# Side-chain changes in a minibinder for a DUF503 domain-containing protein

The target was a DUF503 domain-containing protein from Calditrichota.

Target sequence: MKMTVGLLAIEIIIPQSGSLKDKRMVINHIKDRLQGKFNVSVAEVGYQEKWQRAQVAIAQVSADRNYVEKTLHKIFRLSDDEHQFEIITYEFEYI

Starting binder sequence: DRDRDRDRERKREIFRALRELFANVLRTALKFAEDEDEPEEAAAFVFAFGERLFERYFGDDDAEEFERARDAFLRTRERILAEHR

In silico complex, binder last:
């Protein structure tokens, strides 16, 4: 069996957020957009108590490693172009 | 201790998020395995991904709590495998 799991791990800052409610709206927008447009799983995995920071994990499994790489890189470019938040750090990992 | 209670609740939220992420990836991997008839191999492969998620996001915490979380992932894996059959 040949499969690849790709992980895009990002940390973001949300400068316009003044509350956990504001952050939740931005996080939900990220999840809805990415999961609605791509066959990926998205979760908030850090800084749950911070108003203006979050760690977000985006994962995909496929038999085609190139497809996973292309999908996650496209997601990164779309996310980096967003105005609601800024990516502070990012990492791609493939198993 | 109020700080400990907040910390425990934060970890529960992270754990639930990681388990959901793991479960979704596992279900997708099992769909690929249907064509090759290797569900246990797919599950073992995805479980390694789950372990990396814990290493990455669960931190240097209590080893007992880490083992409880790992056991919960194992139970999730077995439930999904049973549903797949």
């Amino acid at each position: 069996m040949k499969m690849t799991v790709g992980l895009l791990a990002i940390e973001i800052i949300i400068p316009q957020s003044g509350s956990l409610k504001d952050k939740r709206m931005v996080i939900n927008h990220i999840k809805d957009r990415l999961q609605g447009k791509f066959n990926v799983s998205v979760a908030e995995v850090g800084y749950q108590e911070k108003w203006q920071r979050a760690q977000v994990a985006i994962a995909q499994v496929s038999a085609d490693r190139n497809y996973v790489e292309k999908t996650l890189h496209k997601i990164f470019r779309l996310s980096d172009d967003e105005h609601q938040f800024e990516i502070i750090t990012y990492e791609f990992e493939y198993i | 201790d109020r700080d400990r209670d907040r910390d425990r609740e934060r970890k529960r939220e992270i754990f639930r998020a990681l388990r959901e992420l793991f479960a979704n990836v596992l279900r997708t991997a099992l769909k690929f395995a249907e064509d090759e008839d290797e569900p246990e191999e797919a599950a073992a492969f995805v479980f390694a991904f789950g372990e990396r998620l814990f290493e990455r996001y669960f931190g240097d915490d209590d080893a007992e709590e880490f083992e409880r979380a790992r056991d919960a992932f194992l139970r999730t894996r077995e439930r999904i495998l049973a549903e797949h059959r």

All structures described here, and every gain or loss in binding, were computed rather than measured.

## Trial 1: A17G and Y57F

In the A17G/Y57F variant, the binder's predicted hold on the target was weaker than that of the starting design, which remained the incumbent, or best design so far. On binder helix 2, Y57 had rested against target V45 and A57. Without the hydroxyl, the ring kept V45 but exchanged target A57 for A9 and Q55. Position 17, on helix 1, only grazed the target either way, although glycine may have destabilized the helix.

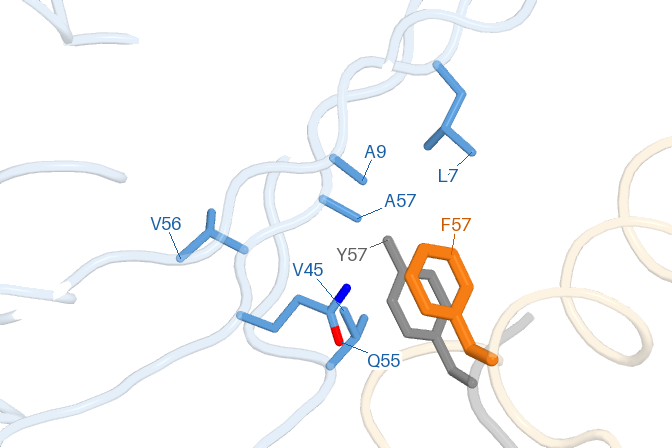
Y57F near target A9, V45, Q55 and A57, with the old side chain in gray, the new one in orange and target residues in blue. These views use one predicted model apiece and draw its polar contacts as dashes; the discussion ignores those that don't recur across predictions.

## Trial 2: E13L and A17G

In silico, E13L with A17G lowered affinity for the target, and the pair was discarded. Leucine at position 13 of helix 1 packed against target Q48, which the glutamate had only brushed, while G17 stayed at the margin of target A43 and E44. The added contact did not explain the decline. A17G was common to both trials, so glycine's poor helix propensity was a plausible cause.

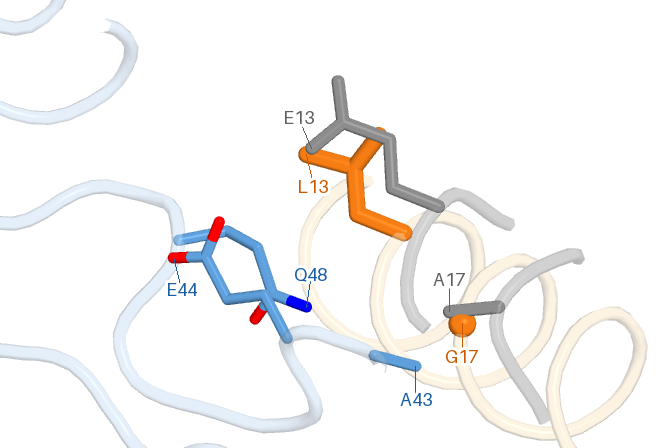
A17G and E13L beside target A43, E44 and Q48.

## Trial 3: F32L and F49Y

With F32L and F49Y, predicted binding came out weaker than for the incumbent, which was retained. L32, on helix 1, preserved the phenylalanine's contacts with target M3, V61 and S62. On helix 2, Y49 kept target V5 and I95 but lost A59. Binder E36 also gained target M1, and binder F45 lost target T4. A hydroxyl may have suited the nonpolar patch under position 49 poorly, though neither change was tested alone.

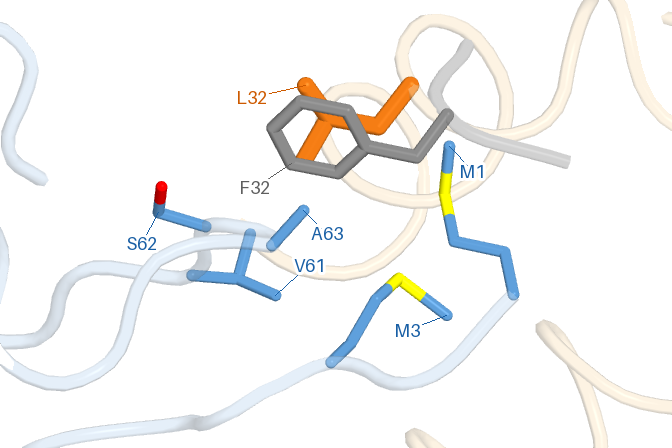
F32L beside target M3, V61 and S62.

## Trial 4: E36D and R52Q

In the E36D/R52Q variant, the modelled hold on the target was weaker, and neither change was kept. R52, on helix 2, had packed against target E93 and I95 and formed a salt bridge with E93. The shorter, neutral glutamine scarcely reached either. That loss probably outweighed the new contacts, which joined binder loop residue D36 to target M1, binder E41 to the M1 backbone, and binder R56 to target L7.

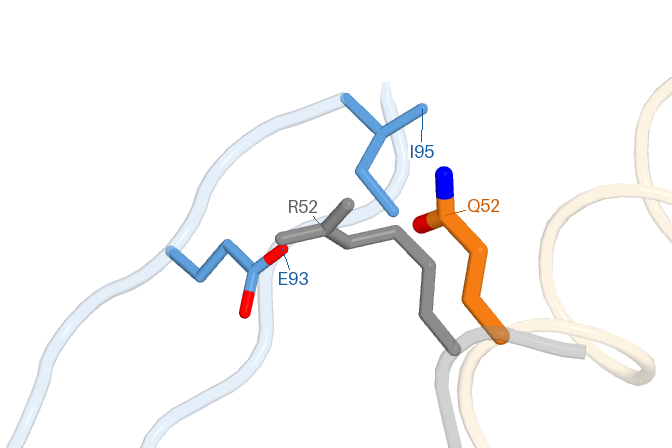
R52Q beside target E93 and I95.

## Trial 5: N24S and R56D

In silico, N24S with R56D sharply lowered affinity, leaving the incumbent in place. The variant could not be positioned reliably on the target, so only its former contacts offered clues. N24, on helix 1, had merely skimmed target S41, whereas R56, on helix 2, had formed salt bridges with target E91 and E93. Aspartate would bring a negative charge toward those glutamates, making R56D the likelier cause.

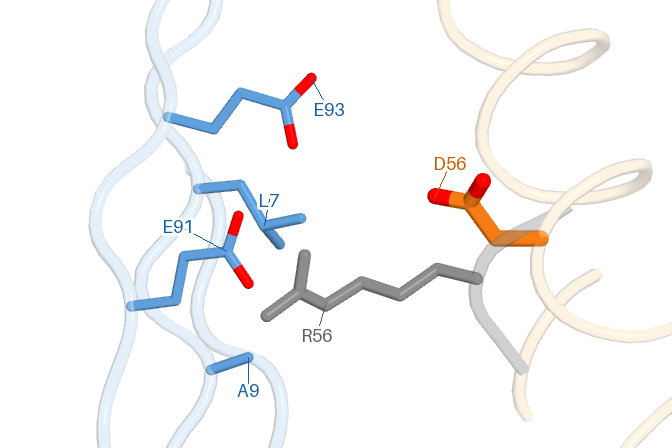
R56D with target L7, A9, E91 and E93.

## Trial 6: A29V and A42G

With A29V and A42G, computed binding came out far weaker than for the incumbent, and both were dropped. On helix 1, position 29 moved from target M3 to V61. On helix 2, glycine gave up the alanine's contact with target M1. Binder F32 also lost target S62, and binder F49 lost target A59. Branched valine and flexible glycine both favor helices less than alanine does, and may have disturbed how the helices sat.

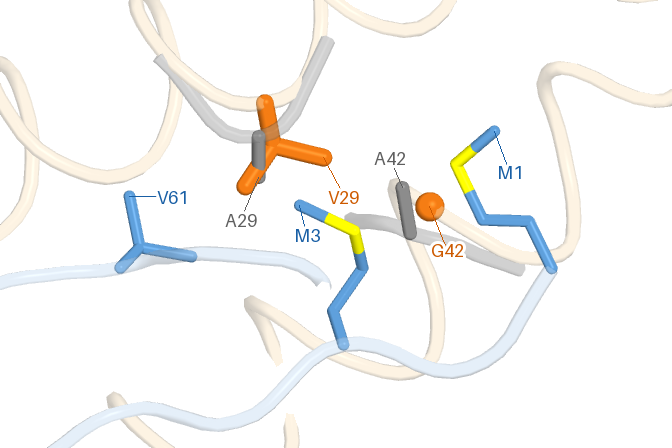
A29V and A42G beside target M1, M3 and V61.

## Trial 7: T28W and F45N

In the T28W/F45N variant, the predicted hold on the target was stronger, and this design became the incumbent. On helix 1, T28 had touched target V61, while the larger tryptophan reached N39 and V40. On helix 2, F45 had covered target M3, T4, V5 and I95. Asparagine still packed against I95 and formed hydrogen bonds to the backbones of M3 and I95.

Binder R10 and I14 also gained target Q48, and binder E36 gained target M1. Satisfying exposed backbone groups near the target's chain ends may have been worth more than aromatic coverage, but the tryptophan could equally have supplied the gain.

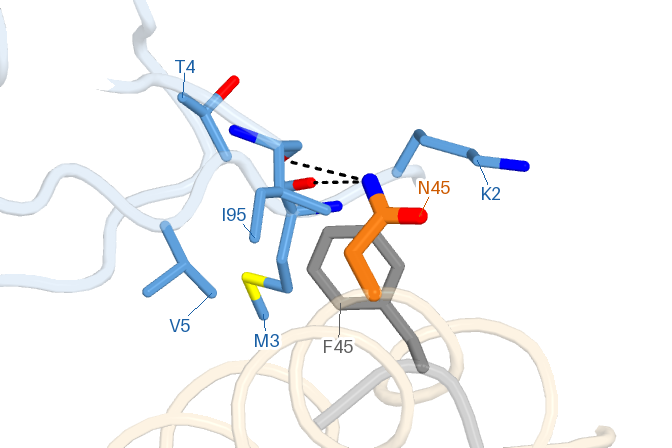
F45N among target M3, T4, V5 and I95.

## Trial 8: E36K and R56W

In silico, E36K with R56W greatly lowered affinity relative to the new incumbent, and the pair was rejected. No dependable binding arrangement emerged. In the incumbent, binder E36 lay against target M1 and binder R56 paired with target E91. Bulky, neutral tryptophan could not replace that salt bridge, although the charge reversal in the binder's loop may also have contributed.

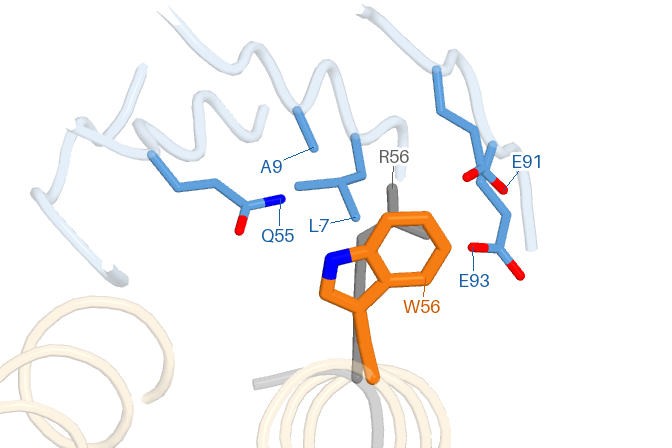
R56W with target L7, Q55, E91 and E93.

## Trial 9: E13V and R56H

With E13V and R56H, predicted binding came out much weaker than for the incumbent, which stood. The variant's placement was again uncertain. Binder E13 had packed against target Q48, and histidine at 56, shorter than arginine and mostly uncharged, was a poor partner for target E91. The various replacements of R56 together suggested a need for a long, positive side chain, though each had come with another change.

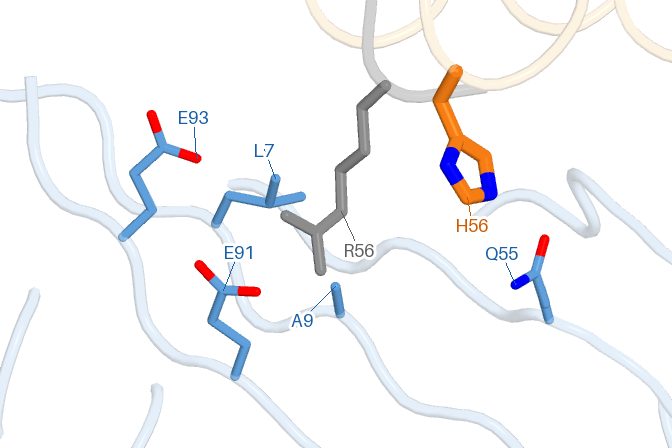
R56H, with the variant laid onto the earlier design's pose, near target E91 and E93.

## Trial 10: R10Y and V46L

In the R10Y/V46L variant, the expected hold on the target was far weaker, and neither change was carried forward. The modelled complex was too uncertain to yield contacts. R10, early in helix 1, had packed against target Q48 and E49 and formed a salt bridge with E49, which tyrosine could not do. V46, on helix 2, had met target V5, where a larger leucine might have crowded the interface.

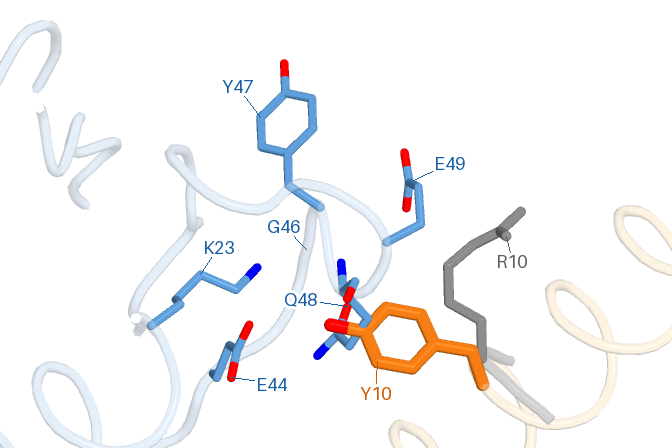
R10Y, with the variant laid onto the earlier design's pose, near target Q48 and E49.

## Trial 11: E36D and F49N

In silico, E36D with F49N lowered affinity severely, and the incumbent was kept. The variant found no credible position on the target. Binder F49 had spanned target V5, L7, A59 and I95, a hydrophobic patch on the strands that a small, polar asparagine would cover poorly. This seemed a likelier cause than shortening binder E36, since aspartate there had been able to touch target M1 in trial 4.

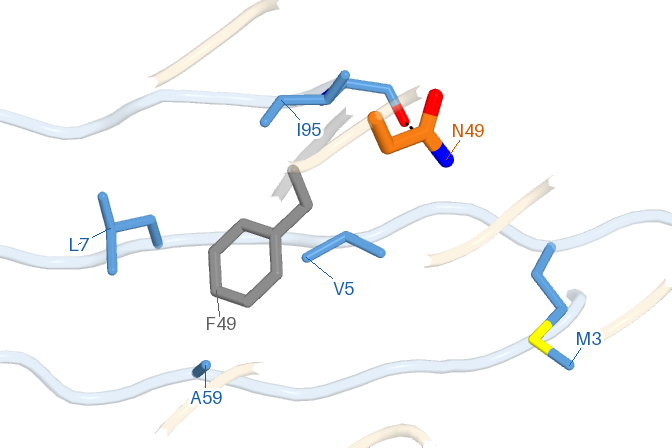
F49N among target V5, L7, A59 and I95.

## Trial 12: L18I and F32L

With L18I and F32L, predicted binding came out stronger than for the incumbent, and both helix 1 changes were adopted. I18 packed against target V45, as leucine had. L32 kept target V61 but gave up M3 and S62, while binder R10 lost target Q48 and binder I14 lost target V45. These contacts did not explain the improvement. Because F32L was evidently tolerable here, suspicion for trial 3 fell more heavily on F49Y, although the surrounding sequence differed.

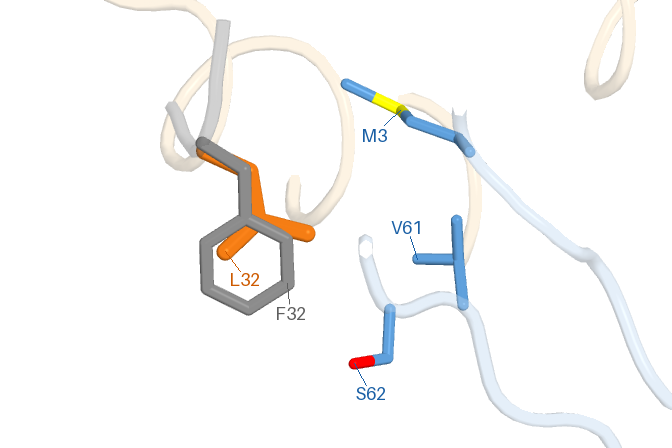
F32L beside target M3, V61 and S62.

## Trial 13: I14Q and R56K

In the I14Q/R56K variant, the computed hold on the target was weaker, so the trial 12 design remained the incumbent. On helix 1, Q14 turned marginal contacts into a hydrogen bond to the backbone of target V45 and packing against Q48. Binder N24 also gained a hydrogen bond to target S41.

K56 retained the salt bridges to target E91 and E93, but binder R52 no longer packed against E93 and binder Y57 lost target A57. Lysine may have supported its neighbors less well than arginine's broad guanidinium group did.

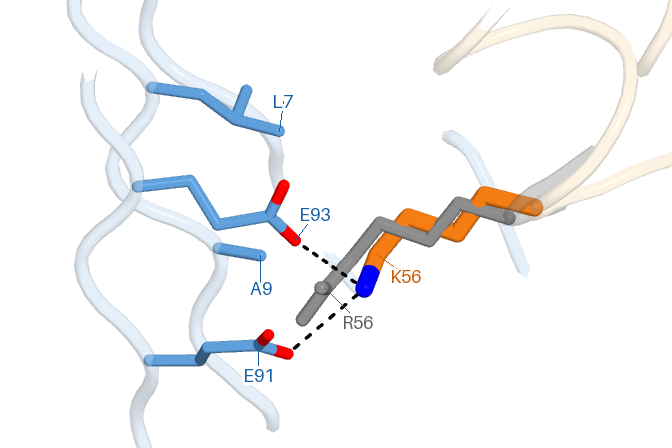
R56K with target L7, A9, E91 and E93.

## Trial 14: N45L and R56K

In silico, N45L with R56K lowered affinity steeply, and both were set aside. Binder L45 packed against target M3, V5 and I95 but could not reproduce the asparagine's hydrogen bond to the M3 backbone. K56 kept its salt bridges and touched target L7. Packing shifted elsewhere, with gains at binder V25, L53 and Y57 and losses at binder I18, A29 and V46. The larger decline than in trial 13, which shared R56K, suggested that the hydrogen bond at position 45 mattered.

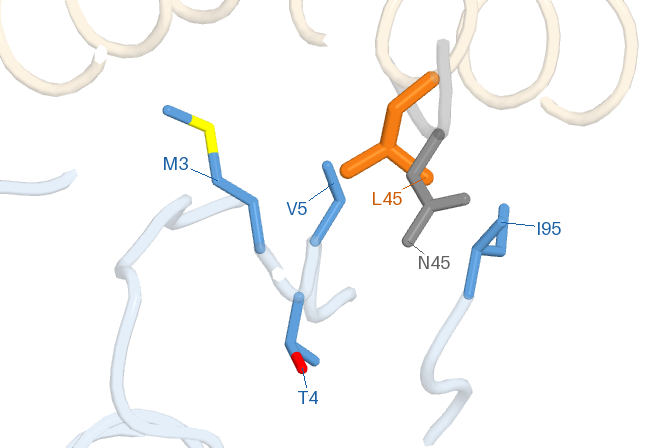
N45L among target M3, T4, V5 and I95.

## Trial 15: A17G and Y57F

With A17G and Y57F, now applied to the trial 12 design, modelled binding came out weaker than for the incumbent, and the pair was again discarded. Binder F57 kept target V45 and A57 and added L7 and Q55, while G17 remained peripheral. Binder E20 gained a salt bridge with target K31, and binder L21 and N24 also made new contacts. However, binder N45 lost its packing on target I95, and binder V46 lost target V5. Since the ring lost no partners this time, helix destabilization by glycine remained a reasonable inference.

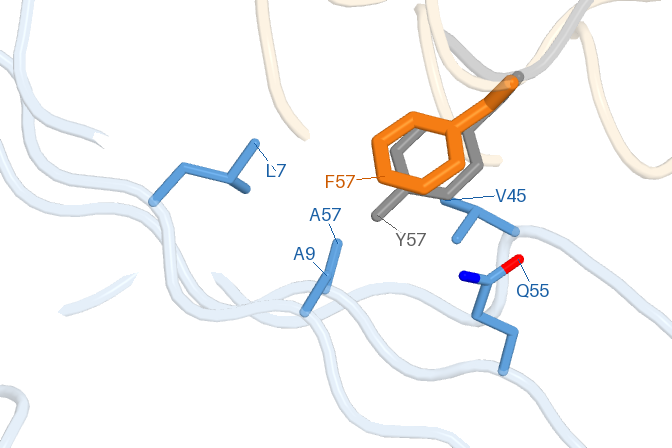
Y57F among target L7, V45, Q55 and A57.

## Trial 16: E13T and E36R

In the E13T/E36R variant, the predicted hold on the target was weaker, and the incumbent stayed. Binder T13 still met target Q48 and binder R36 still met target M1, with only binder A29 losing its contact with target M3. The contacts explained little. Threonine's lower helix propensity, or the removal of negative charge at both sites, may have mattered.

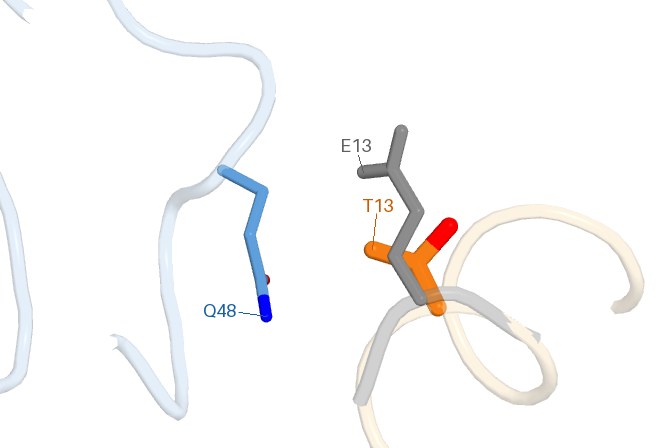
E13T beside target Q48.

## Trial 17: F49M and R52M

In silico, F49M with R52M greatly lowered affinity, and neither was kept. Binder M49 reached target V5 and I95 but not L7 or A59. M52 preserved the packing against target E93 and I95 but had no charge for the salt bridge. Binder I14 gained target V45, while binder Y57 lost target A57. Methionine apparently replaced neither the ring's breadth nor the arginine's charge, though the two effects could not be separated.

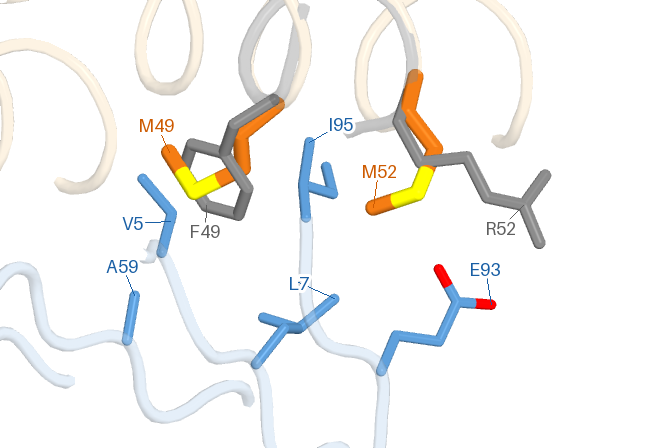
F49M and R52M among target V5, L7, A59, E93 and I95.

## The resulting design and what the target favored

The best design was that of trial 12, carrying L18I, T28W, F32L and F45N. It was predicted to bind far better than the starting design, with a confidently modelled interface.

Final binder sequence: DRDRDRDRERKREIFRAIRELFANVLRWALKLAEDEDEPEEAAANVFAFGERLFERYFGDDDAEEFERARDAFLRTRERILAEHR

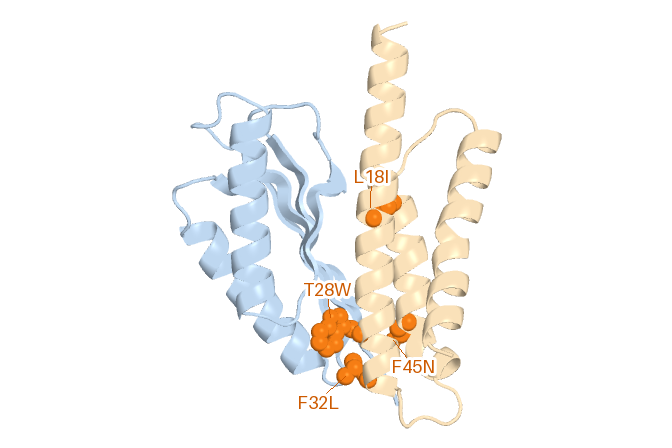
The whole final complex, with the target in pale blue, the binder in pale orange and side chains that differ from the start as orange spheres.

Because changes came in pairs, preferences at single positions remained inferences. The predictions favored nonpolar coverage of the target's strands, with phenylalanine at binder position 49 spanning target V5, L7, A59 and I95, and binder V46 alongside on target V5. Binder I18 and Y57 covered target V45, binder L21 met target S41, A43 and A59, and binder V25, A29 and L32 gathered around target V61. W28 arrived with an improvement but showed no steady target contact in the final model.

Around this core, the predictions favored specific polar partners: asparagine at binder position 45 for the backbone of target M3, arginines at 52 and 56 for target E91 and E93, and arginine at 10 for target E49. Glutamates at binder positions 13 and 36 lay against target Q48 and M1, and no variant replacing either did better.

The predictions disfavored removing those arginines, even for lysine at 56, replacing binder F49 with a polar or slimmer side chain, exchanging binder N45 for leucine, and putting glycine into either helix. Additional contacts alone were a poor guide to predicted affinity.